Sculpting an antibody against lipoate–protein ligase

The target was lipoate–protein ligase: MYYGEFKAPKGIIKVSLELDGTVISDINISGDFFMYPEEALDDLERLLVGAKAERAELSKLIEEFYGQRQIQAPMLTPDCFVEAIMRAVRR

The starting antibody Fv, with VH and VL each numbered sequentially, was: VH: QVQLVQSGAEVKKPGASVKVSCKASGYNFLLYPINWVRQATGQGLEWMGWMLPLVGRTGYAQKFQGRVTMTRNTSISTAYMELSSLRSEDTAVYYCARQNRGSSSGSYGALDVWGQGTTVTVSS VL: QSVLTQPPSVSAAPGQKVTISCSGSSSYIGGRNVYWYQQLPGTAPKLLIYSNKPASSGIPDRFSGSKSGTSATLGITGLQTGDEADYYCGTSDKRIKFDTVFGGGTKLTVL

Computed backbone of the complex, before any changes:
């Protein structure tokens, strides 16, 4: 079990994850932030399972997700999630 | 209506390759895995692999590793399955199917929507 | 050989009840949802049972599913000649996160 946090200007992202080698095998993202559509966070968690826990792969996945789902999350960029995940993995 | 429409039947010689298309409509193509399943005449269903359209990530059944490639073109909501080095035992109907969401976070469900199937015949 | 075992065939008369079994290890059945697919002659498979219930409102309540230990069962009551089809159980392999595992299939004949 790995855990990381990232304090964004308008909230905090909390990440708990498990790895199988370098691959995310389970992930839970929580915290105090706004994100629309409401179901987007569950979709993001689902899409992250099976991804390598590497900055480049995570950035590509989360950036593409933001664009395709037209995410509305004030001052909460894809990089905020990438940083929270990378902090979890480094610990 | 959620729908998957596949390309037409193919006749191939041994050693060739075949590429089957699967056009999705009526849902967000990028968020649901597409699975490929084949069925030889009088036989059961054989799972070949999955592809996640958002970034093109794949997982293949061990039997097909090295021979199968699953891709997509996101601009036209179309998935592809290519099988190379064809043999007579690859003669089958090939289906694409959408994998539904599971009930828990990070889980996946049943194959809830199926294409009509594409017959591939491998003969000399 | 499938890791999920089904009888190759079953038969019953119109109006009767039939069950179709699907057996496997605890890693394939015990902790997982079991799905059932119906394949009518000459057609693509169709999701019939999601967990224990009809997968959609268009599927009659006379189709049902259940699990006990390492076995899952498809139940069909009030058999009709139109139920004559191949039936497959399926579940996800926990060791391979997206993977679907199918049973060998059961041919239902309505006599």
């Amino acid at each position: 079990m790995y855990y990381g946090e990232f304090k964004a200007p308008k909230g905090i992202i909390k990440v708990s994850l498990e790895l199988d080698g370098t691959v995310i095998s389970d992930i839970n993202i929580s915290g105090d932030f706004f994100m629309y559509p409401e179901e987007a966070l569950d979709d993001l968690e689902r899409l992250l399972v099976g991804a390598k826990a590497e900055r480049a792969e995570l950035s590509k996945l989360i950036e593409e997700f933001y664009g395709q789902r037209q995410i509305q999350a004030p001052m909460l960029t894809p990089d905020c999630f990438v940083e929270a995940i990378m902090r979890a993995v480094r610990r | 209506q959620v729908q998957l429409v596949q390309s037409g039947a193919e006749v191939k010689k041994p050693g060739a390759s075949v590429k089957v298309s699967c056009k999705a409509s009526g849902y967000n193509f990028l968020l649901y895995p597409i699975n490929w399943v084949r069925q030889a005449t009088g036989q059961g269903l054989e799972w070949m692999g999955w592809m996640l359209p958002l970034v093109g990530r794949t997982g293949y059944a061990q039997k097909f590793q090295g021979r199968v490639t699953m891709t997509r073109n996101t601009s036209i909501s179309t998935a592809y399955m290519e099988l190379s080095s064809l043999r007579s035992e690859d003669t089958a109907v090939y289906y694409c199917a959408r994998q539904n969401r599971g009930s828990s976070s990070g889980s996946y469900g049943a194959l809830d929507v199926w294409g009509q199937g594409t017959t591939v015949t491998v003969s000399s | 050989q499938s890791v999920l075992t089904q009888p190759p065939s079953v038969s019953a008369a119109p109006g009767q009840k039939v069950t179709i079994s699907c057996s496997g290890s605890s890693s394939y059945i015990g902790g997982r949802n079991v799905y059932w697919y119906q394949q009518l002659p000459g057609t693509a498979p169709k999701l019939l049972i999601y967990s224990n219930k009809p997968a959609s409102s268009g599927i009659p309540d006379r189709f049902s599913g259940s699990k006990s230990g390492t076995s899952a069962t498809l139940g069909i009551t009030g058999l009709q000649t139109g139920d004559e089809a191949d039936y497959y159980c399926g579940t996800s392999d926990k060791r391979i996160k997206f993977d679907t595992v199918f049973g060998g299939g059961t041919k239902l004949t309505v006599l």

All the structures and outcomes here were predicted by computation, and none was checked in an experiment.

Round 1 tried VL Lys97→Asn, at a CDR-L3 lysine that grazed the target's Ser25. Compared with the running best, still the starting design, it produced looser predicted binding. No reliable pose emerged, and so faint a contact did not explain the loss.

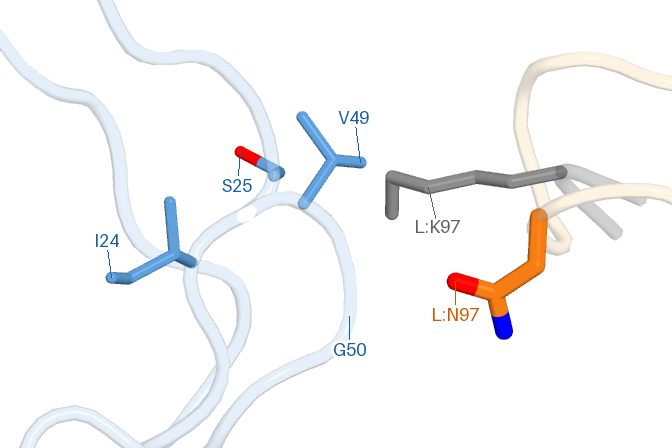
VL Lys97→Asn is overlaid on the earlier pose near target Ser25 and Val49, with the old side chain gray, the new one orange and target residues blue. These views use one predicted model apiece and draw its polar contacts as dashes; the discussion ignores those that don't recur across predictions.

Round 2 paired VH Leu30→Tyr with VH Tyr108→Glu. The leucine lay against target Gln68, while the original tyrosine leaned on target Arg46 and hydrogen-bonded to its backbone. Predicted affinity probably sank below the running best. The variant could not be placed with confidence, but glutamate may have been a poor replacement for a ring, even beside a positive charge.

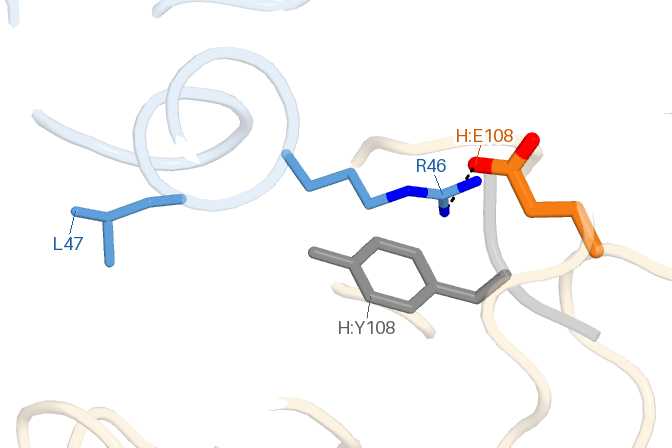
VH Tyr108→Glu is shown with target Arg46 and Leu47.

Round 3 scored VH Leu30→Val and VH Val55→Leu, at residues resting on target Gln68 and Leu61, respectively. The predicted verdict was a large loss. There was no trustworthy pose, though both changes kept their hydrophobic character, suggesting that shape mattered along this helix.

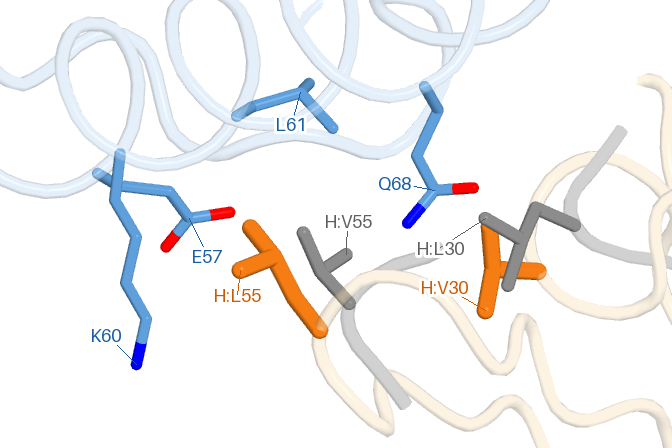
VH Val55→Leu and Leu30→Val appear with target Leu61 and Gln68.

Round 4 combined VH Leu52→Gln, Gln99→Gly, Arg101→Ser and Gly106→Ser. On the target, the leucine touched Leu47, the glycine skimmed Arg46 and Val49, and the glutamine had no regular partner. The arginine formed a salt bridge with target Asp43, close to the like charges of Arg46 and Arg69. The computed call was worse. No pose was dependable, so lost packing or charge pairing remained only possible causes.

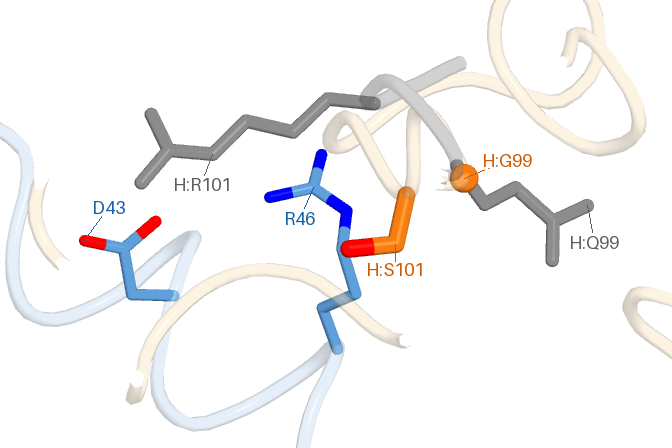
VH Arg101→Ser and Gln99→Gly are overlaid on the earlier pose near target Asp43 and Arg46.

Round 5 joined VH Gln99→Gly, at that unpartnered glutamine, with VH Ser105→Gly, at a serine hydrogen-bonded to target Glu45. Modelled binding was far looser than the running best's, with no convincing pose. The glycines may have left CDR-H3 too flexible while also removing the serine's bond.

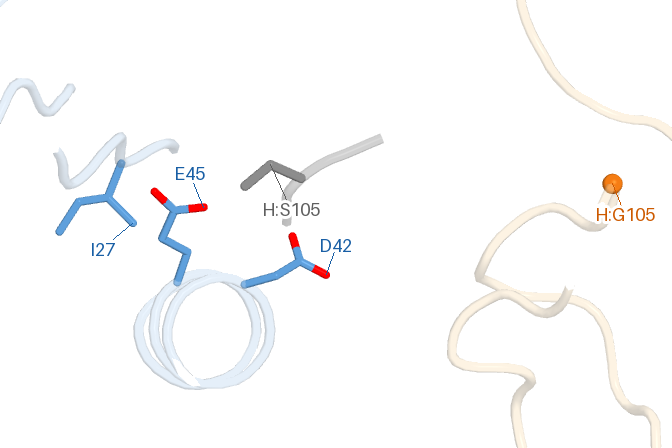
VH Ser105→Gly is overlaid on the earlier pose near target Glu45.

Round 6 made VH Leu31→Phe, Gln99→Gly and Tyr108→Phe, plus VL Phe98→Val. The leucine met target Arg69, the tyrosine held Arg46, the VL phenylalanine brushed Val49, and the glutamine had no lasting contact. Predicted affinity probably rose, making this the running best.

The pose shifted. VH Phe31 spread across target Asp43, Leu47, Phe65, Gln68 and Arg69, with its backbone bonded to Arg46. VH Tyr32 and Pro33 also met that arginine, VH Phe108 moved onto target Val49, and VH Arg101 left target Asp43. The larger ring at VH position 31 plausibly filled a partly hydrophobic patch, though this round isolated no substitution.

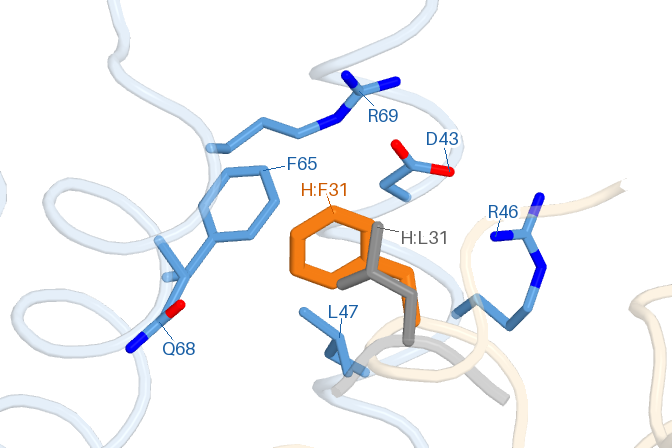
VH Leu31→Phe is shown among target Asp43, Leu47, Phe65 and Arg69.

Round 7 scored VH Ser104→Gly and VL Lys97→Ala. The serine had no stable contact, while the lysine now lay on target Val23. The verdict was a predicted gain, and both were kept. The glycine just reached target Asp26, and the alanine grazed Asp20 and Val23, contacts too light to explain the result.

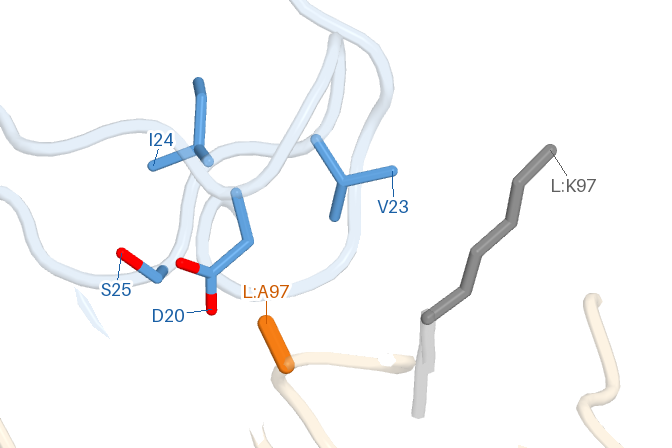
VL Lys97→Ala appears near target Asp20 and Val23, with the old binder overlaid on the new pose.

Round 8 brought VH Leu30→Val, Phe31→Val, Tyr32→His and Val55→Ile. In order, the old residues touched the target at Gln68, the Phe65 patch, Arg46, and Leu61 with Glu64. The computed call was worse. In a shifted pose, VH Val31 missed target Gln68 and Arg69, the histidine hardly reached Arg46, and VH Arg101 lost a salt bridge it had formed with target Glu45. Reduced aromatic packing was a likely contributor.

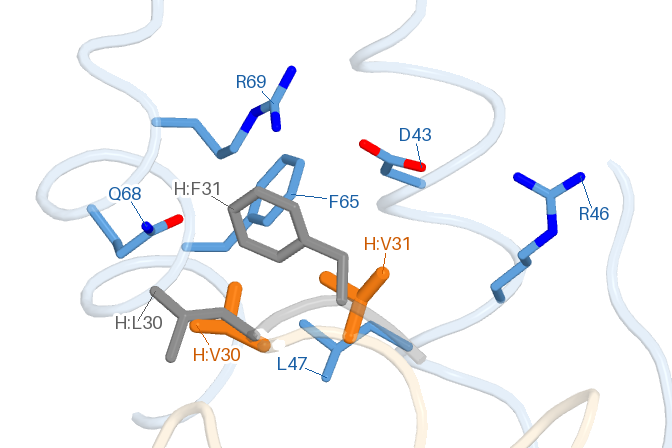
VH Phe31→Val and Leu30→Val appear with target Phe65, Gln68 and Arg69.

Round 9 tried VL Tyr28→Asn, at a CDR-L1 residue with no persistent target contact. It produced tighter predicted binding and became the running best. The asparagine found no partner either, but VL Arg32 gained a salt bridge with target Glu18, VH Ser107 paired backbones with target Ser25, and VH Arg57 settled on target Gly50. The benefit was presumably indirect, perhaps through loop shape.

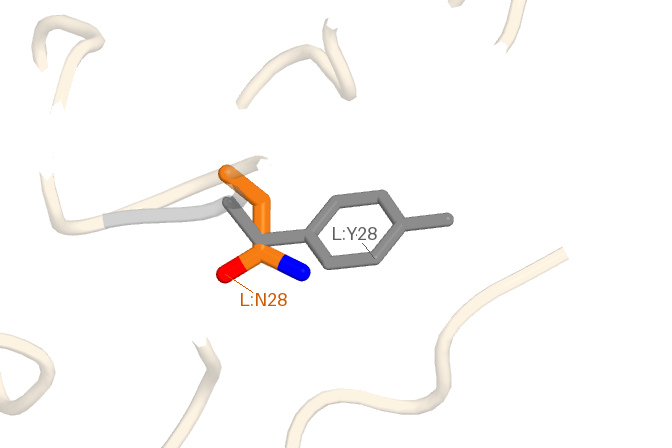
VL Tyr28→Asn is shown with the old binder overlaid on the new pose and no target residue close enough to draw.

Round 10 made VL Arg32→Tyr, replacing the partner of target Glu18. Modelled affinity probably fell far below the running best. The tyrosine hydrogen-bonded to target Asp20, but the salt bridge and the VH Ser107 backbone bond disappeared. A neutral hydroxyl apparently could not replace a positive charge beside this acidic strand.

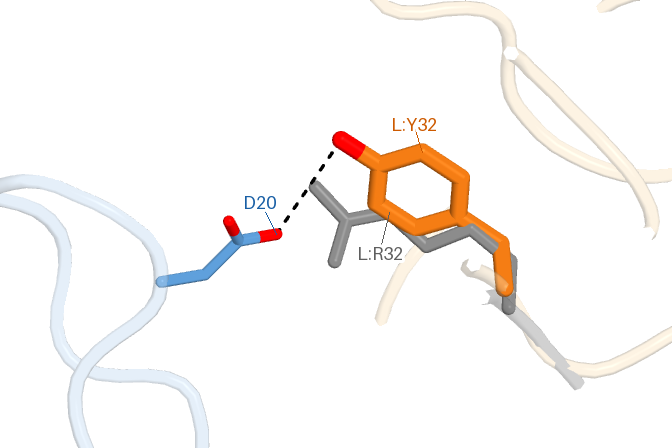
VL Arg32→Tyr appears near target Asp20, with the old binder overlaid on the new pose.

Round 11 scored VH Asn100→Glu, at an asparagine that lightly touched target Arg46. The predicted verdict was a large loss, with no reliable pose. An acid near an arginine can look attractive, but the longer, charged side chain may have had neither room nor the geometry to pair.

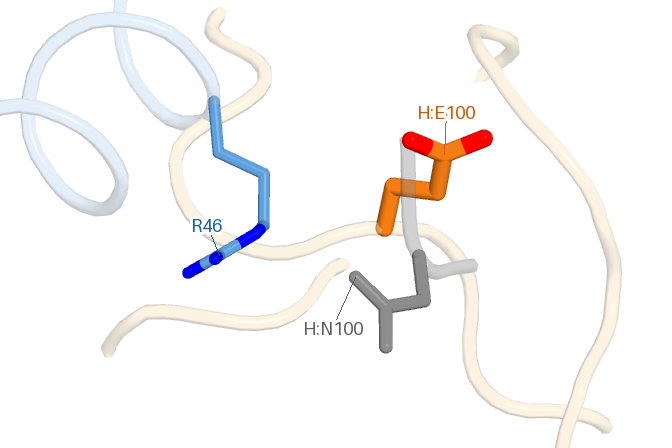
VH Asn100→Glu is overlaid on the earlier pose near target Arg46.

Round 12 made VH Phe31→Leu, returning the ring on the target's Phe65 patch to its starting residue. The computed call was far worse. The pose moved, and leucine kept target Asp43, Phe65 and Arg69 but lost Leu47, Gln68 and the bond to Arg46. This lone substitution supported the idea that the ring anchored the interface.

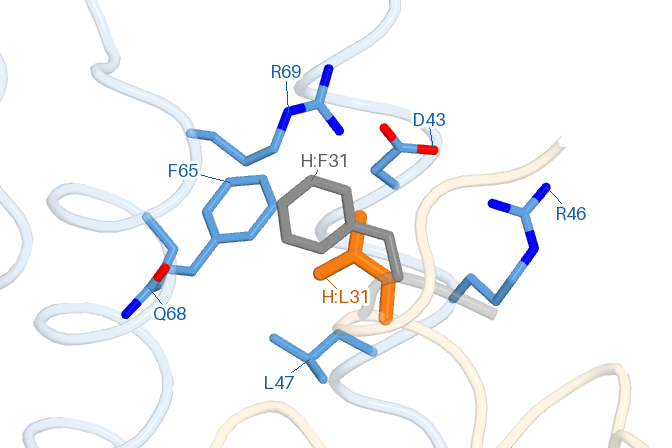
VH Phe31→Leu is shown with target Leu47, Phe65 and Gln68.

Round 13 replaced the same ring through VH Phe31→Val. Predicted binding was looser than the running best's. The pose shifted again, leaving valine on only target Asp43 and Phe65. Neither aliphatic residue seemed able to mimic a broad, flat ring, although the contacts did not explain why valine cost less than leucine.

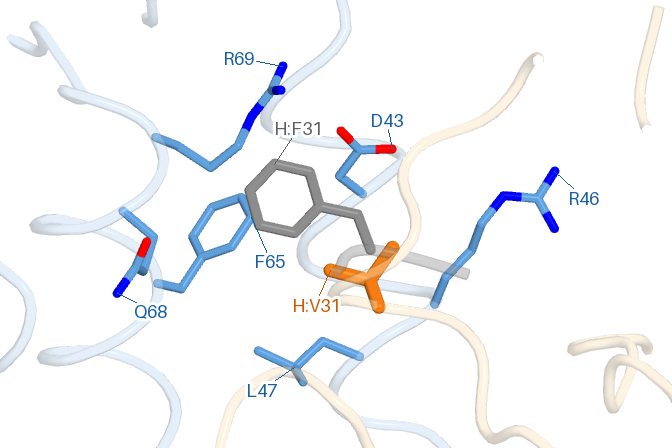
VH Phe31→Val is shown with target Asp43 and Phe65.

Round 14 combined VH Arg101→Leu, Gly104→Tyr, Ser107→His and Phe108→Glu. On the target, the arginine paired with Asp26 and Glu45, bonded to the Ile27 backbone and lay against Arg46 and Val49. The glycine grazed target Asn28, the serine bonded to Ser25, and the phenylalanine covered Val49. Expected affinity probably dropped far below the running best. No pose was credible, but crowding the loop and putting a charge beside hydrophobic Val49 were plausible causes.

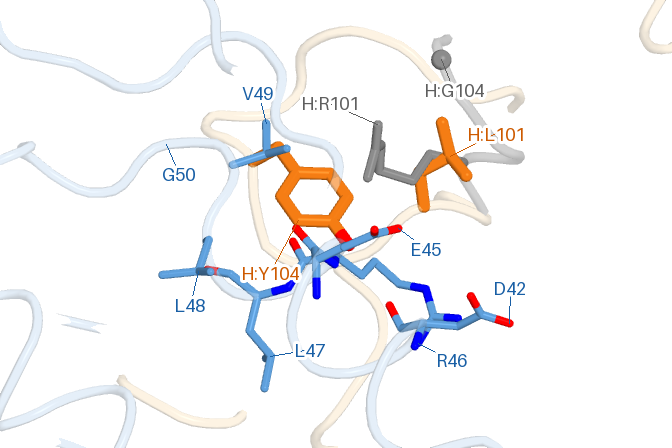
VH Arg101→Leu and Gly104→Tyr are overlaid on the earlier pose near target Glu45, Arg46 and Val49.

Round 15 scored VH Leu52→Val and VH Arg101→Gly. The leucine rested on target Leu47, and the arginine still bridged target Asp26 and Glu45. The verdict was a predicted gain, and both were carried forward. The new residues made only glancing contacts, but VH Ser103 now met target Asn28, and the VH Gly104 backbone bonded to target Asp26. CDR-H3 may have settled closer to that strand, though neither substitution was tested alone.

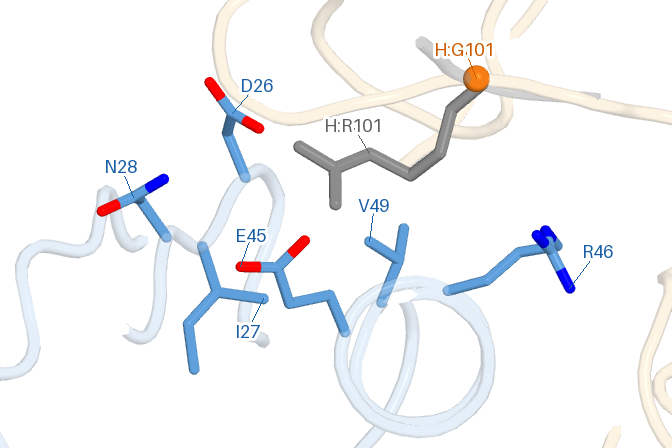
VH Arg101→Gly appears with target Asp26, Asn28 and Glu45.

Round 16 made VH Tyr32→Leu and Asn100→Ser with VL Arg95→Ala and Ile96→Phe. The tyrosine pressed on target Arg46, the asparagine grazed it, and both VL residues skimmed target Asp20. The computed call against the running best was far worse. The leucine scarcely reached target Arg46, which also lost its contact with VH Pro33 and its bond to VH Phe31. A loosened grip around that arginine was the likely problem.

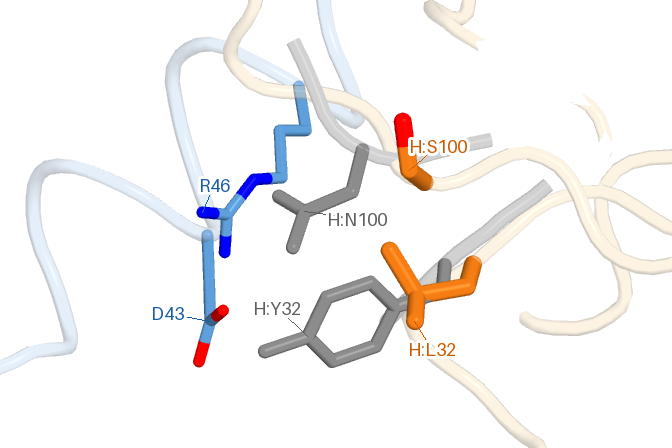
VH Tyr32→Leu and Asn100→Ser appear with target Asp43 and Arg46.

The best design overall came from round 15 and was predicted to bind far better than the start. It carried VH Leu31→Phe, Leu52→Val, Gln99→Gly, Arg101→Gly, Ser104→Gly and Tyr108→Phe, with VL Tyr28→Asn, Lys97→Ala and Phe98→Val.

Its sequence was: VH: QVQLVQSGAEVKKPGASVKVSCKASGYNFLFYPINWVRQATGQGLEWMGWMVPLVGRTGYAQKFQGRVTMTRNTSISTAYMELSSLRSEDTAVYYCARGNGGSGSGSFGALDVWGQGTTVTVSS VL: QSVLTQPPSVSAAPGQKVTISCSGSSSNIGGRNVYWYQQLPGTAPKLLIYSNKPASSGIPDRFSGSKSGTSATLGITGLQTGDEADYYCGTSDKRIAVDTVFGGGTKLTVL

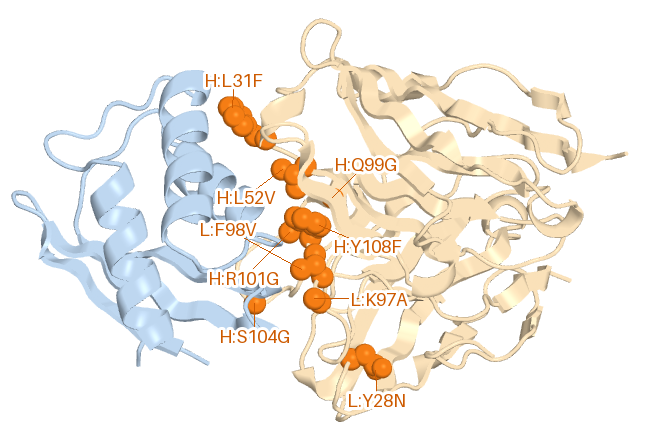
The final complex shows the target in pale blue, the binder in pale orange, and side chains that differ from the start as orange spheres.

The predictions most clearly favored phenylalanine at VH position 31, on the helical patch around target Phe65, and arginine at VL position 32, opposite target Glu18. Asparagine also beat tyrosine at VL position 28, apparently indirectly. Support came from hydrophobic VH Leu30, Leu54 and Val55 along the helices, VH Tyr32 and Pro33 around target Arg46, VH Phe108 on target Val49, and VH Arg57 bonding to the nearby target backbone. Those roles rested on contacts and combined substitutions, so they were less certain.

Along the target strand from Ser25 to Asn28, the predictions favored small CDR-H3 residues that could offer backbone hydrogen bonds. They disfavored shrinking the CDR-H1 rings, swapping VL Arg32 for neutral tyrosine, and designs with glutamate at VH position 100 or 108, however inviting the charge on target Arg46 looked.